# Mutating an antibody against the focal adhesion targeting domain

The starting design is an antibody Fv modelled against helices of the focal adhesion kinase targeting (FAT) domain.

Target: MLWDDIPEPEFPKKPQNPSQIEGTQKLLNKDLANLISKMRLAQQNSGTSLSSEFQRQMLTASHALAVDAKNLLDAVDQAKLQANLAKPCSE

Starting design: VH: QVQLVQSGAELKKPGASVKLSCKASGYTSDDSIISWVKQATGQGLEWIGEIILLLDETYYNEKFKGRATLTADKSTSTAYMELRSLRSEDSAVYFCARYDLITDSLIWGTGTTVTVSS VL: DIQMTQSPSSLSASVGDRVTITCKASDHIRNKLAWYQQKPGQAPRLLISGGSTLQTGVPSRFSGSGTGKDYTLTISSLQPEDFATYYCQQNLYVPHTFGGGTKVEIK

Co-folded model of the target and the binder:
């Protein structure tokens, strides 16, 4: 079927279960470490010919963190909604 | 350029523990991430875990959780991996590697051979 | 965990041949894919980062391509020194899993 041949989107899916949510939290910690590293490089190079490249890398790192944080928050909100819908009917 | 020098070969009996060292020579930084990888003879590469010094966090492959412990001593720029309750299938070369946050890839240490035999 | 399926597990080729090696991830890895070369008795060496970025000192006959789940390492004209085992690794999700490896043998 031609549908099955369509490439998957490049971006990672939002986490769907508690194990994937934990994996996304670890990804956020790596994103944070990455951002801090790029901020240090940008500060160290603010007066050099590499300044705009390290600023670009810092902005890229902050965007990755923001996207991953939003995906995690949306997944947590969705899990809360599913838990509420699964509650037993009132007695 | 940072080089990772690993401790010498280890010969152990089943049930023992081993603690491997991985020393960074040259530049050291508290934003280092050190990964550990296993390669049994004639086998592929298996990720064991990593220690993120900046965040004081360790992450493990579930296959090694409970037997492996990753630590670091920032004052000596040395990372350690302890593997407990050794079995014959733990015989392998163990690599440490620096995880490069710019490239999201590993820069590998020299490797330590561990042999577990009766 | 992200499974990395690497193909083929081994191949034989002649000097000058074009060689392709593929890695398929079980989920999207946002180009967080590295390719390594390992010769017997040595530590692995980084060839390609980010799916397609050639590392300094790596010959230009090596190239990486792909996106999402599907990634390819290409050697455009195989040389005798390219005898080695090649591994991919995804670095998006913990554990940072490796492909099973591809042993390249020179005829």
């Amino acid at each position: 079927m031609l549908w099955d041949d369509i490439p998957e989107p490049e971006f990672p899916k939002k986490p769907q279960n508690p194990s994937q949510i934990e994996g996304t939290q670890k990804l956020l910690n790596k994103d944070l470490a990455n951002l801090i590293s790029k901020m240090r490089l940008a500060q160290q190079n603010s007066g050099t010919s590499l300044s705009s490249e390290f600023q670009r890398q810092m902005l890229t790192a902050s965007h990755a963190l923001a996207v991953d944080a939003k995906n995690l928050l949306d997944a947590v909100d969705q899990a809360k909604l599913q838990a509420n819908l699964a509650k037993p009917c009132s007695e | 350029q940072v080089q990772l020098v690993q401790s010498g070969a280890e010969l152990k009996k089943p049930g023992a523990s081993v603690k491997l060292s991985c020393k960074a020579s040259g530049y050291t930084s508290d934003d280092s991430i050190i990964s550990w990888v296993k390669q049994a003879t004639g086998q592929g590469l298996e990720w064991i875990g990593e220690i993120i010094l900046l965040l004081d966090e360790t992450y493990y492959n579930e296959k090694f959780k409970g037997r492996a412990t990753l630590t670091a001593d920032k004052s000596t720029s040395t990372a350690y991996m302890e593997l407990r309750s050794l079995r014959s299938e733990d015989s392998a070369v163990y690599f440490c590697a620096r995880y490069d946050l710019i490239t999201d890839s590993l820069i590998w240490g020299t490797g330590t051979t561990v042999t577990v035999s009766s | 965990d992200i499974q990395m399926t690497q193909s083929p597990s081994s191949l034989s080729a002649s000097v000058g041949d074009r060689v392709t090696i593929t890695c398929k991830a079980s989920d999207h890895i946002r180009n967080k894919l590295a390719w390594y070369q390992q010769k017997p008795g040595q530590a692995p060496r980084l060839l390609i980062s980010g799916g397609s970025t050639l590392q300094t000192g790596v010959p230009s006959r090596f190239s990486g391509s792909g996106t999402g789940k599907d990634y390819t390492l290409t050697i455009s004209s195989l040389q005798p020194e390219d005898f080695a085992t090649y591994y991919c690794q995804q670095n998006l999700y913990v554990p940072h899993t490796f492909g099973g490896g591809t042993k390249v043998e020179i005829k």

Numbering is sequential along each chain, without an antibody scheme. The heavy chain covers target K26 to R40, forming salt bridges to K30 and R40, while the light chain reaches target P12, K26, L27, K30 and D68.

All structures here, and all verdicts on binding, are computed rather than measured. Each mutant is built on the baseline, the best design so far, and compared with it.

## Light-chain N91Q

Problem: What does lengthening this CDR-L3 amide do?

Solution: Computed binding goes up, and the mutant becomes the baseline. N91 has no steady target contact and Q91 only grazes target L27, which hardly explains the gain.

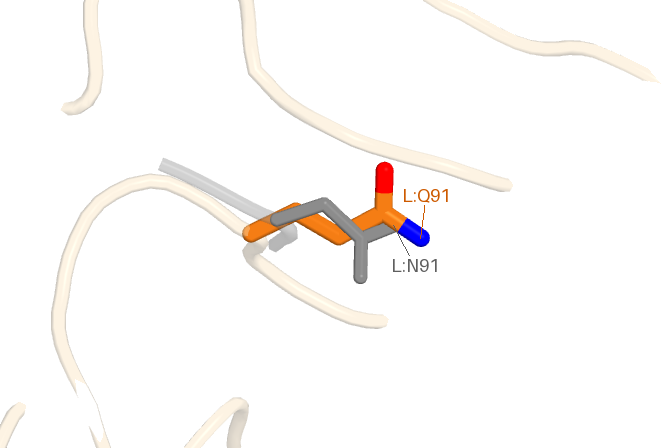
Light-chain N91Q, with the old binder overlaid on the new pose, is shown gray before and orange after, with no target residue (blue in other close-ups) near enough to draw. Dashes in these pictures mark polar contacts in a single prediction; a bond that most other predictions lack is treated as absent in the text.

## Heavy-chain Y99E + L101N, light-chain V94L + H96D

Problem: How does remodelling both CDR3 loops, adding two acids, affect binding?

Solution: It is expected to enhance affinity, and all four mutations are kept. Heavy-chain E99 replaces packing on target K30 with a salt bridge, and light-chain D96 does likewise at target K26. Light-chain L94 spreads over target S19, E22, G23 and K26, while heavy-chain N101 keeps target N34 but leaves A33. Charge pairing plausibly helps, though no mutation is isolated.

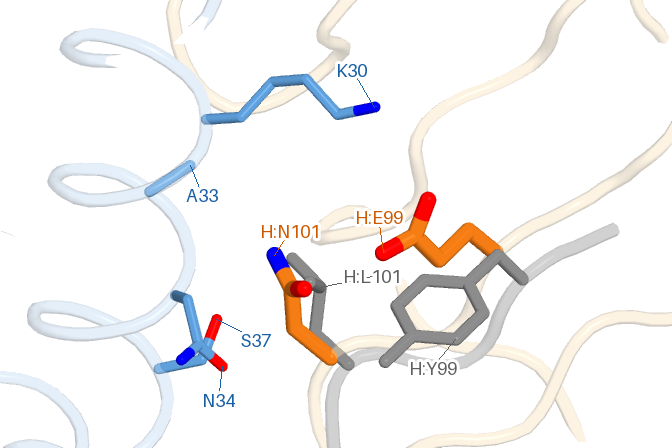
Heavy-chain L101N and Y99E are shown with target K30, A33, N34 and S37.

## Heavy-chain Y59F + I102T

Problem: What if CDR-H2 loses a hydroxyl and CDR-H3 gains one?

Solution: Computed binding holds steady, so the baseline stays. F59 still lies against target K26 and N29, without tyrosine's hydrogen bond to N29 or contact with E22. T102, like isoleucine, touches target L41. The hydrogen bond appears dispensable.

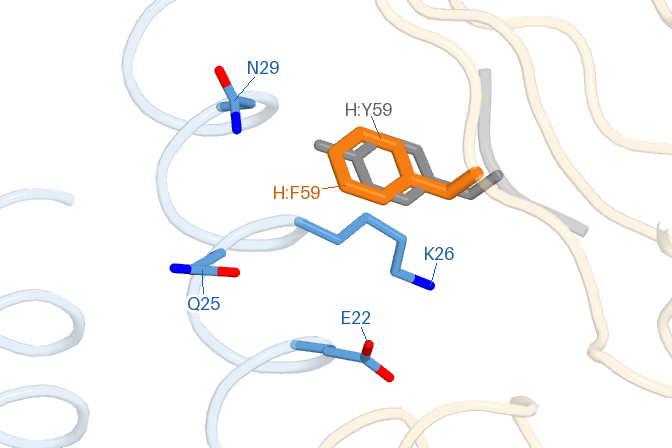
Heavy-chain Y59F is shown with target E22, Q25, K26 and N29.

## Heavy-chain Y59L

Problem: Can leucine stand in for this aromatic residue?

Solution: Computed binding goes down sharply, and the mutation is dropped. L59 keeps target K26 but loses E22 and N29, and heavy-chain E50 loses its salt bridge to K26. Since phenylalanine is tolerated, the broad ring probably matters.

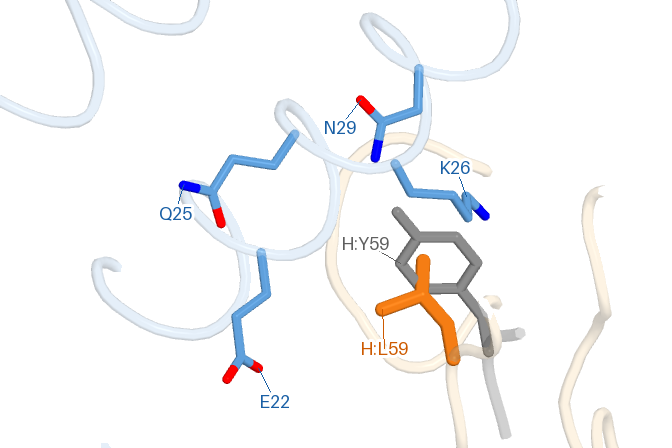
Heavy-chain Y59L is shown with target E22, Q25, K26 and N29.

## Heavy-chain Y59T + E99I

Problem: How do two beta-branched side chains fare here?

Solution: The pair is computed to be unfavorable and is discarded. T59 touches only target K26, I99 cannot form the salt bridge to target K30, and the pose shifts. Either mutation could be responsible.

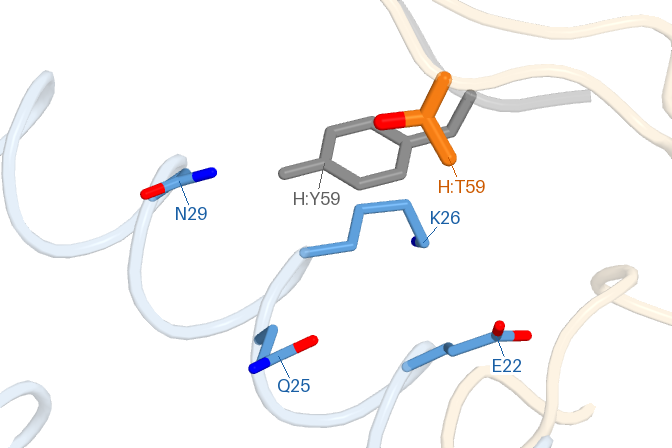
Heavy-chain Y59T is shown with target E22, Q25, K26 and N29.

## Light-chain H28R

Problem: What does another arginine do in CDR-L1?

Solution: Predicted affinity is about the same, and H28 stays. Histidine only brushes target F11 and arginine finds no steady partner, so the position seems peripheral.

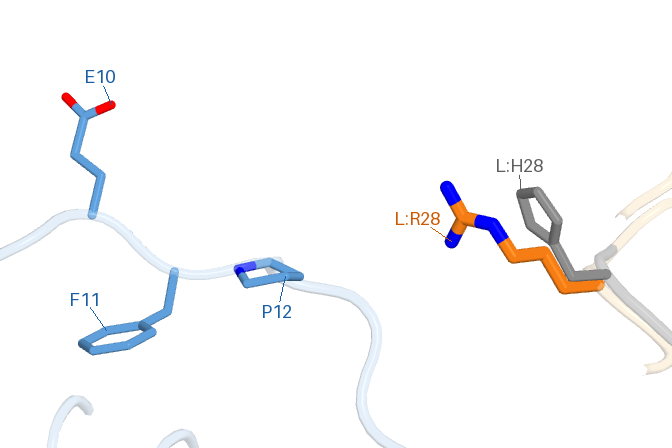
Light-chain H28R is shown with target E10, F11 and P12.

## Light-chain K32Y

Problem: What follows from exchanging a CDR-L1 charge for a ring?

Solution: The exchange is computed to be neutral and is not kept. Both residues rest on target L27. Tyrosine replaces the salt bridge to target D68 with packing and hydrogen bonds to D68 and N71, apparently an even trade.

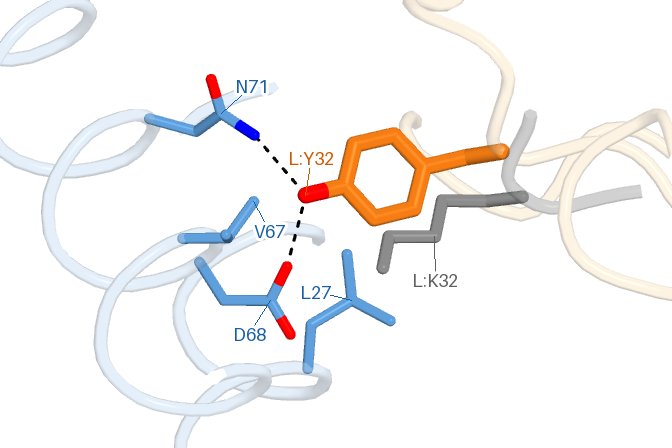
Light-chain K32Y is shown with target L27, V67, D68 and N71.

## Heavy-chain I33T + L55I

Problem: How do a more polar CDR-H1 and a reshaped CDR-H2 fare?

Solution: Computed binding hardly moves, leaving the baseline in place. T33 meets target K30 as isoleucine does, while I55 keeps target N29 but loses A33.

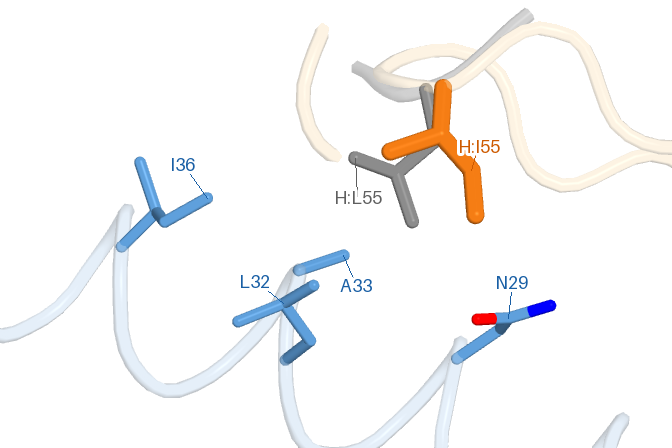
Heavy-chain L55I is shown with target N29, L32, A33 and I36.

## Heavy-chain N101H + I102L, light-chain K32R + L92A

Problem: What do these changes across three loops add up to?

Solution: They are expected to reduce affinity, and none is kept. Heavy-chain H101 moves from target N34 to S37 and L41, while the other three retain their predecessors' contacts. That makes position 101 a suspect, without proving it.

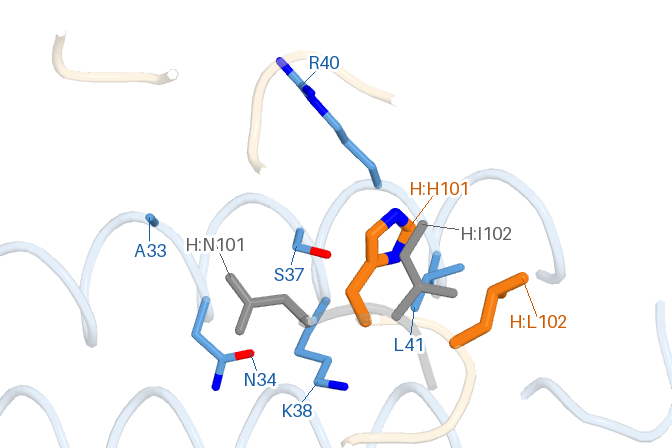
Heavy-chain N101H and I102L are shown with target A33, N34, S37, K38, R40 and L41.

## Light-chain D96I

Problem: What happens when this CDR-L3 acid turns hydrophobic?

Solution: Computed binding goes down steeply, so D96 stays. Its salt bridge to target K26 gives way to a glancing contact. Isoleucine cannot balance the lysine's charge, which likely explains the cost.

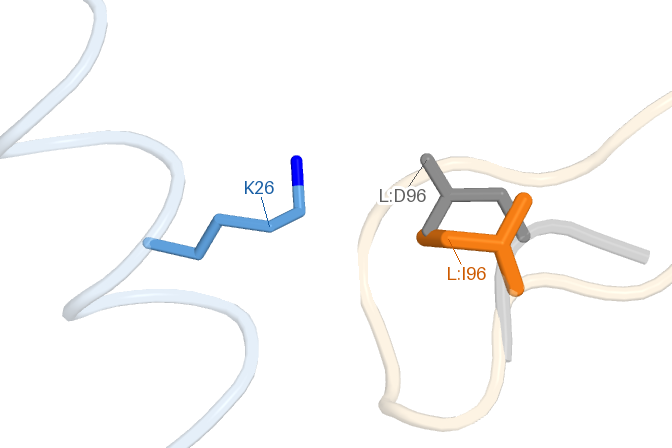
Light-chain D96I is shown with target K26.

## Heavy-chain I33T, light-chain Y93F

Problem: How does I33T fare alongside a CDR-L3 ring stripped of its hydroxyl?

Solution: The pair is computed to be favorable and joins the baseline. Heavy-chain T33 still meets target K30, and light-chain F93 adds target S19 to tyrosine's contact with Q20. Light-chain R30 also gains a salt bridge to target D74, though it nears the like-charged K70. Broader ring packing may help, but neither mutation is tested alone.

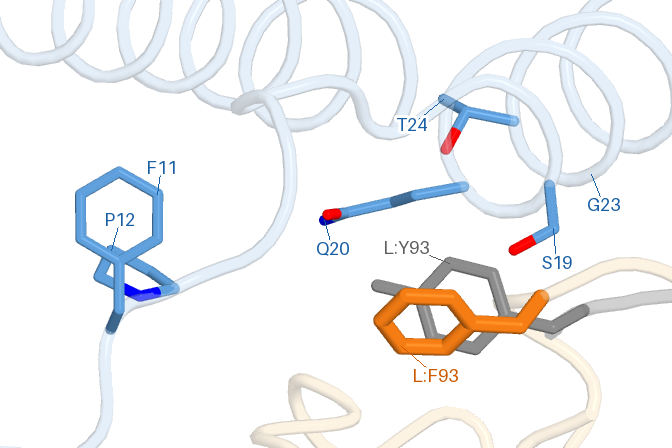
Light-chain Y93F is shown with target F11, P12, S19, Q20, G23 and T24.

## Light-chain K32R + L92N

Problem: What do arginine in CDR-L1 and an amide in CDR-L3 achieve?

Solution: Predicted affinity stays level, and the baseline stands. R32 reproduces lysine's contacts with target L27 and D68. N92 hydrogen-bonds to target Q20, where leucine packs, while light-chain L94 loses its packing on target G23 and K26.

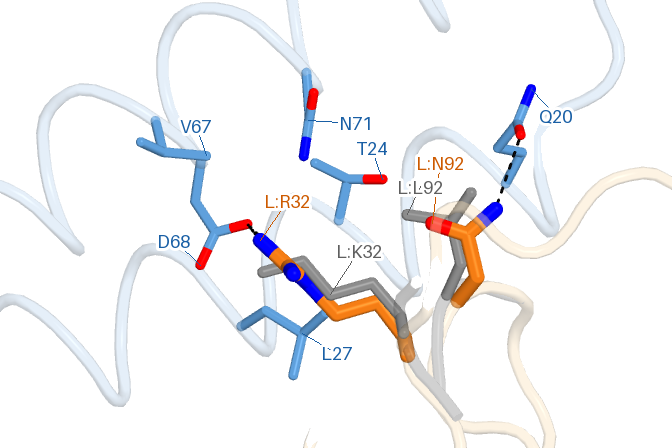
Light-chain K32R and L92N are shown with target Q20, T24, L27, V67, D68 and N71.

## Heavy-chain T28S + L106E

Problem: What comes of trimming CDR-H1 and adding an acid to CDR-H3?

Solution: Computed binding is essentially unchanged, and neither is kept. These positions have no steady target contact before or after.

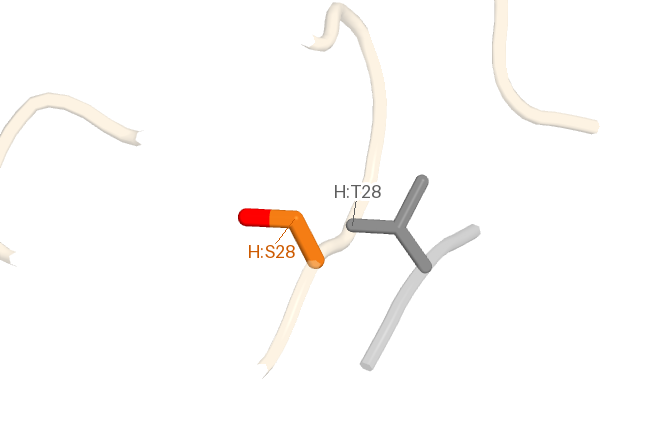
Heavy-chain T28S is shown with no target residue near enough to draw.

## Heavy-chain L55M, light-chain L92Y

Problem: How do longer side chains fare in CDR-H2 and CDR-L3?

Solution: They are computed to be neutral and are set aside. Heavy-chain M55 adds target L32 to N29 and A33. Light-chain Y92 hydrogen-bonds to target Q20 and reaches T24 and N71. More contact need not mean better predicted binding.

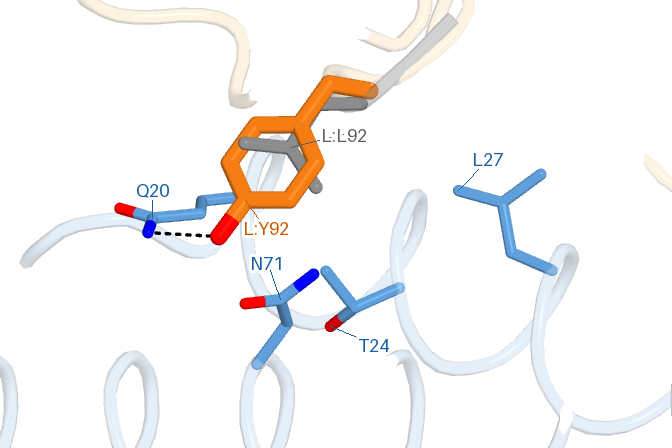
Light-chain L92Y is shown with target Q20, T24, L27 and N71.

## Light-chain K32R

Problem: What does this arginine do alone?

Solution: It is expected to preserve affinity, and K32 stays. Either basic side chain lies against target L27 and pairs with D68.

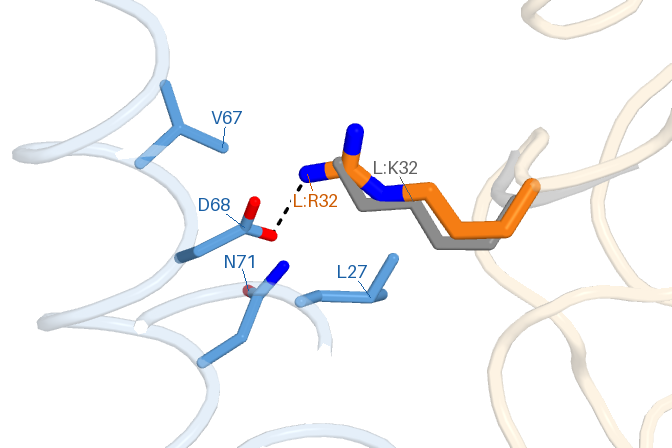
Light-chain K32R is shown with target L27, V67, D68 and N71.

## Heavy-chain N101D

Problem: What if this CDR-H3 amide becomes an acid?

Solution: The mutation is computed to be unfavorable and is dropped. The backbone hydrogen bond to target K38 survives, but packing on N34 and the hydrogen bond to S37 vanish. Aspartate's side chain cannot donate a hydrogen bond and gains no salt bridge, so a neutral amide probably fits better.

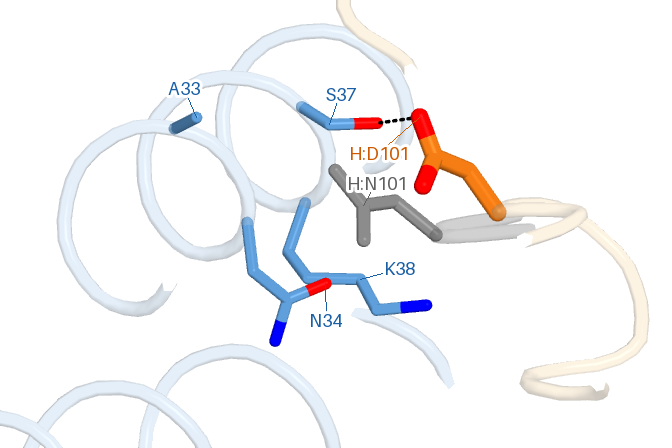
Heavy-chain N101D is shown with target A33, N34, S37 and K38.

## Heavy-chain E57L, light-chain L92N

Problem: How does L92N fare when a CDR-H2 acid becomes leucine?

Solution: Computed binding goes up, and both are kept. Heavy-chain L57 settles against target N29, which glutamate only skims, and light-chain N92 again hydrogen-bonds to target Q20. Since K32R is neutral with or without L92N, the new leucine packing is the likelier cause, though E57L is never tested alone.

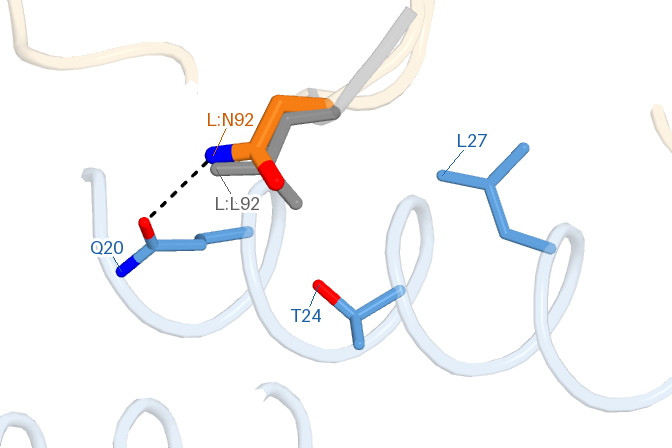
Light-chain L92N is shown with target Q20, T24 and L27.

## What the target wants

The best design carries heavy-chain I33T + E57L + Y99E + L101N and light-chain N91Q + L92N + Y93F + V94L + H96D. Its modelled interface is confident, and its computed binding is far better than the start's.

Final design: VH: QVQLVQSGAELKKPGASVKLSCKASGYTSDDSTISWVKQATGQGLEWIGEIILLLDLTYYNEKFKGRATLTADKSTSTAYMELRSLRSEDSAVYFCAREDNITDSLIWGTGTTVTVSS VL: DIQMTQSPSSLSASVGDRVTITCKASDHIRNKLAWYQQKPGQAPRLLISGGSTLQTGVPSRFSGSGTGKDYTLTISSLQPEDFATYYCQQQNFLPDTFGGGTKVEIK

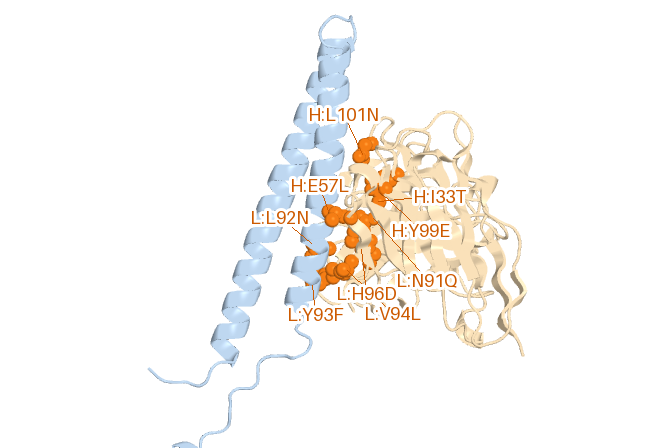
The final complex shows the target in pale blue, the binder in pale orange and the mutated side chains as orange spheres.

The predictions favor acids facing target K26 and K30: most clearly light-chain D96, alongside heavy-chain E50 and E99. They favor an aromatic ring at heavy-chain 59, hydrophobic packing on target N29 from heavy-chain 57, and a neutral amide at heavy-chain 101 beside target N34 and S37. Light-chain F93 and L94 cover target S19 to E22, though their individual contributions are unresolved. Light-chain 32 accepts lysine, arginine or tyrosine against target L27 and D68.

The changes predicted to be worth avoiding are a hydrophobe in place of light-chain D96, loss of the ring at heavy-chain 59, and an acid at heavy-chain 101.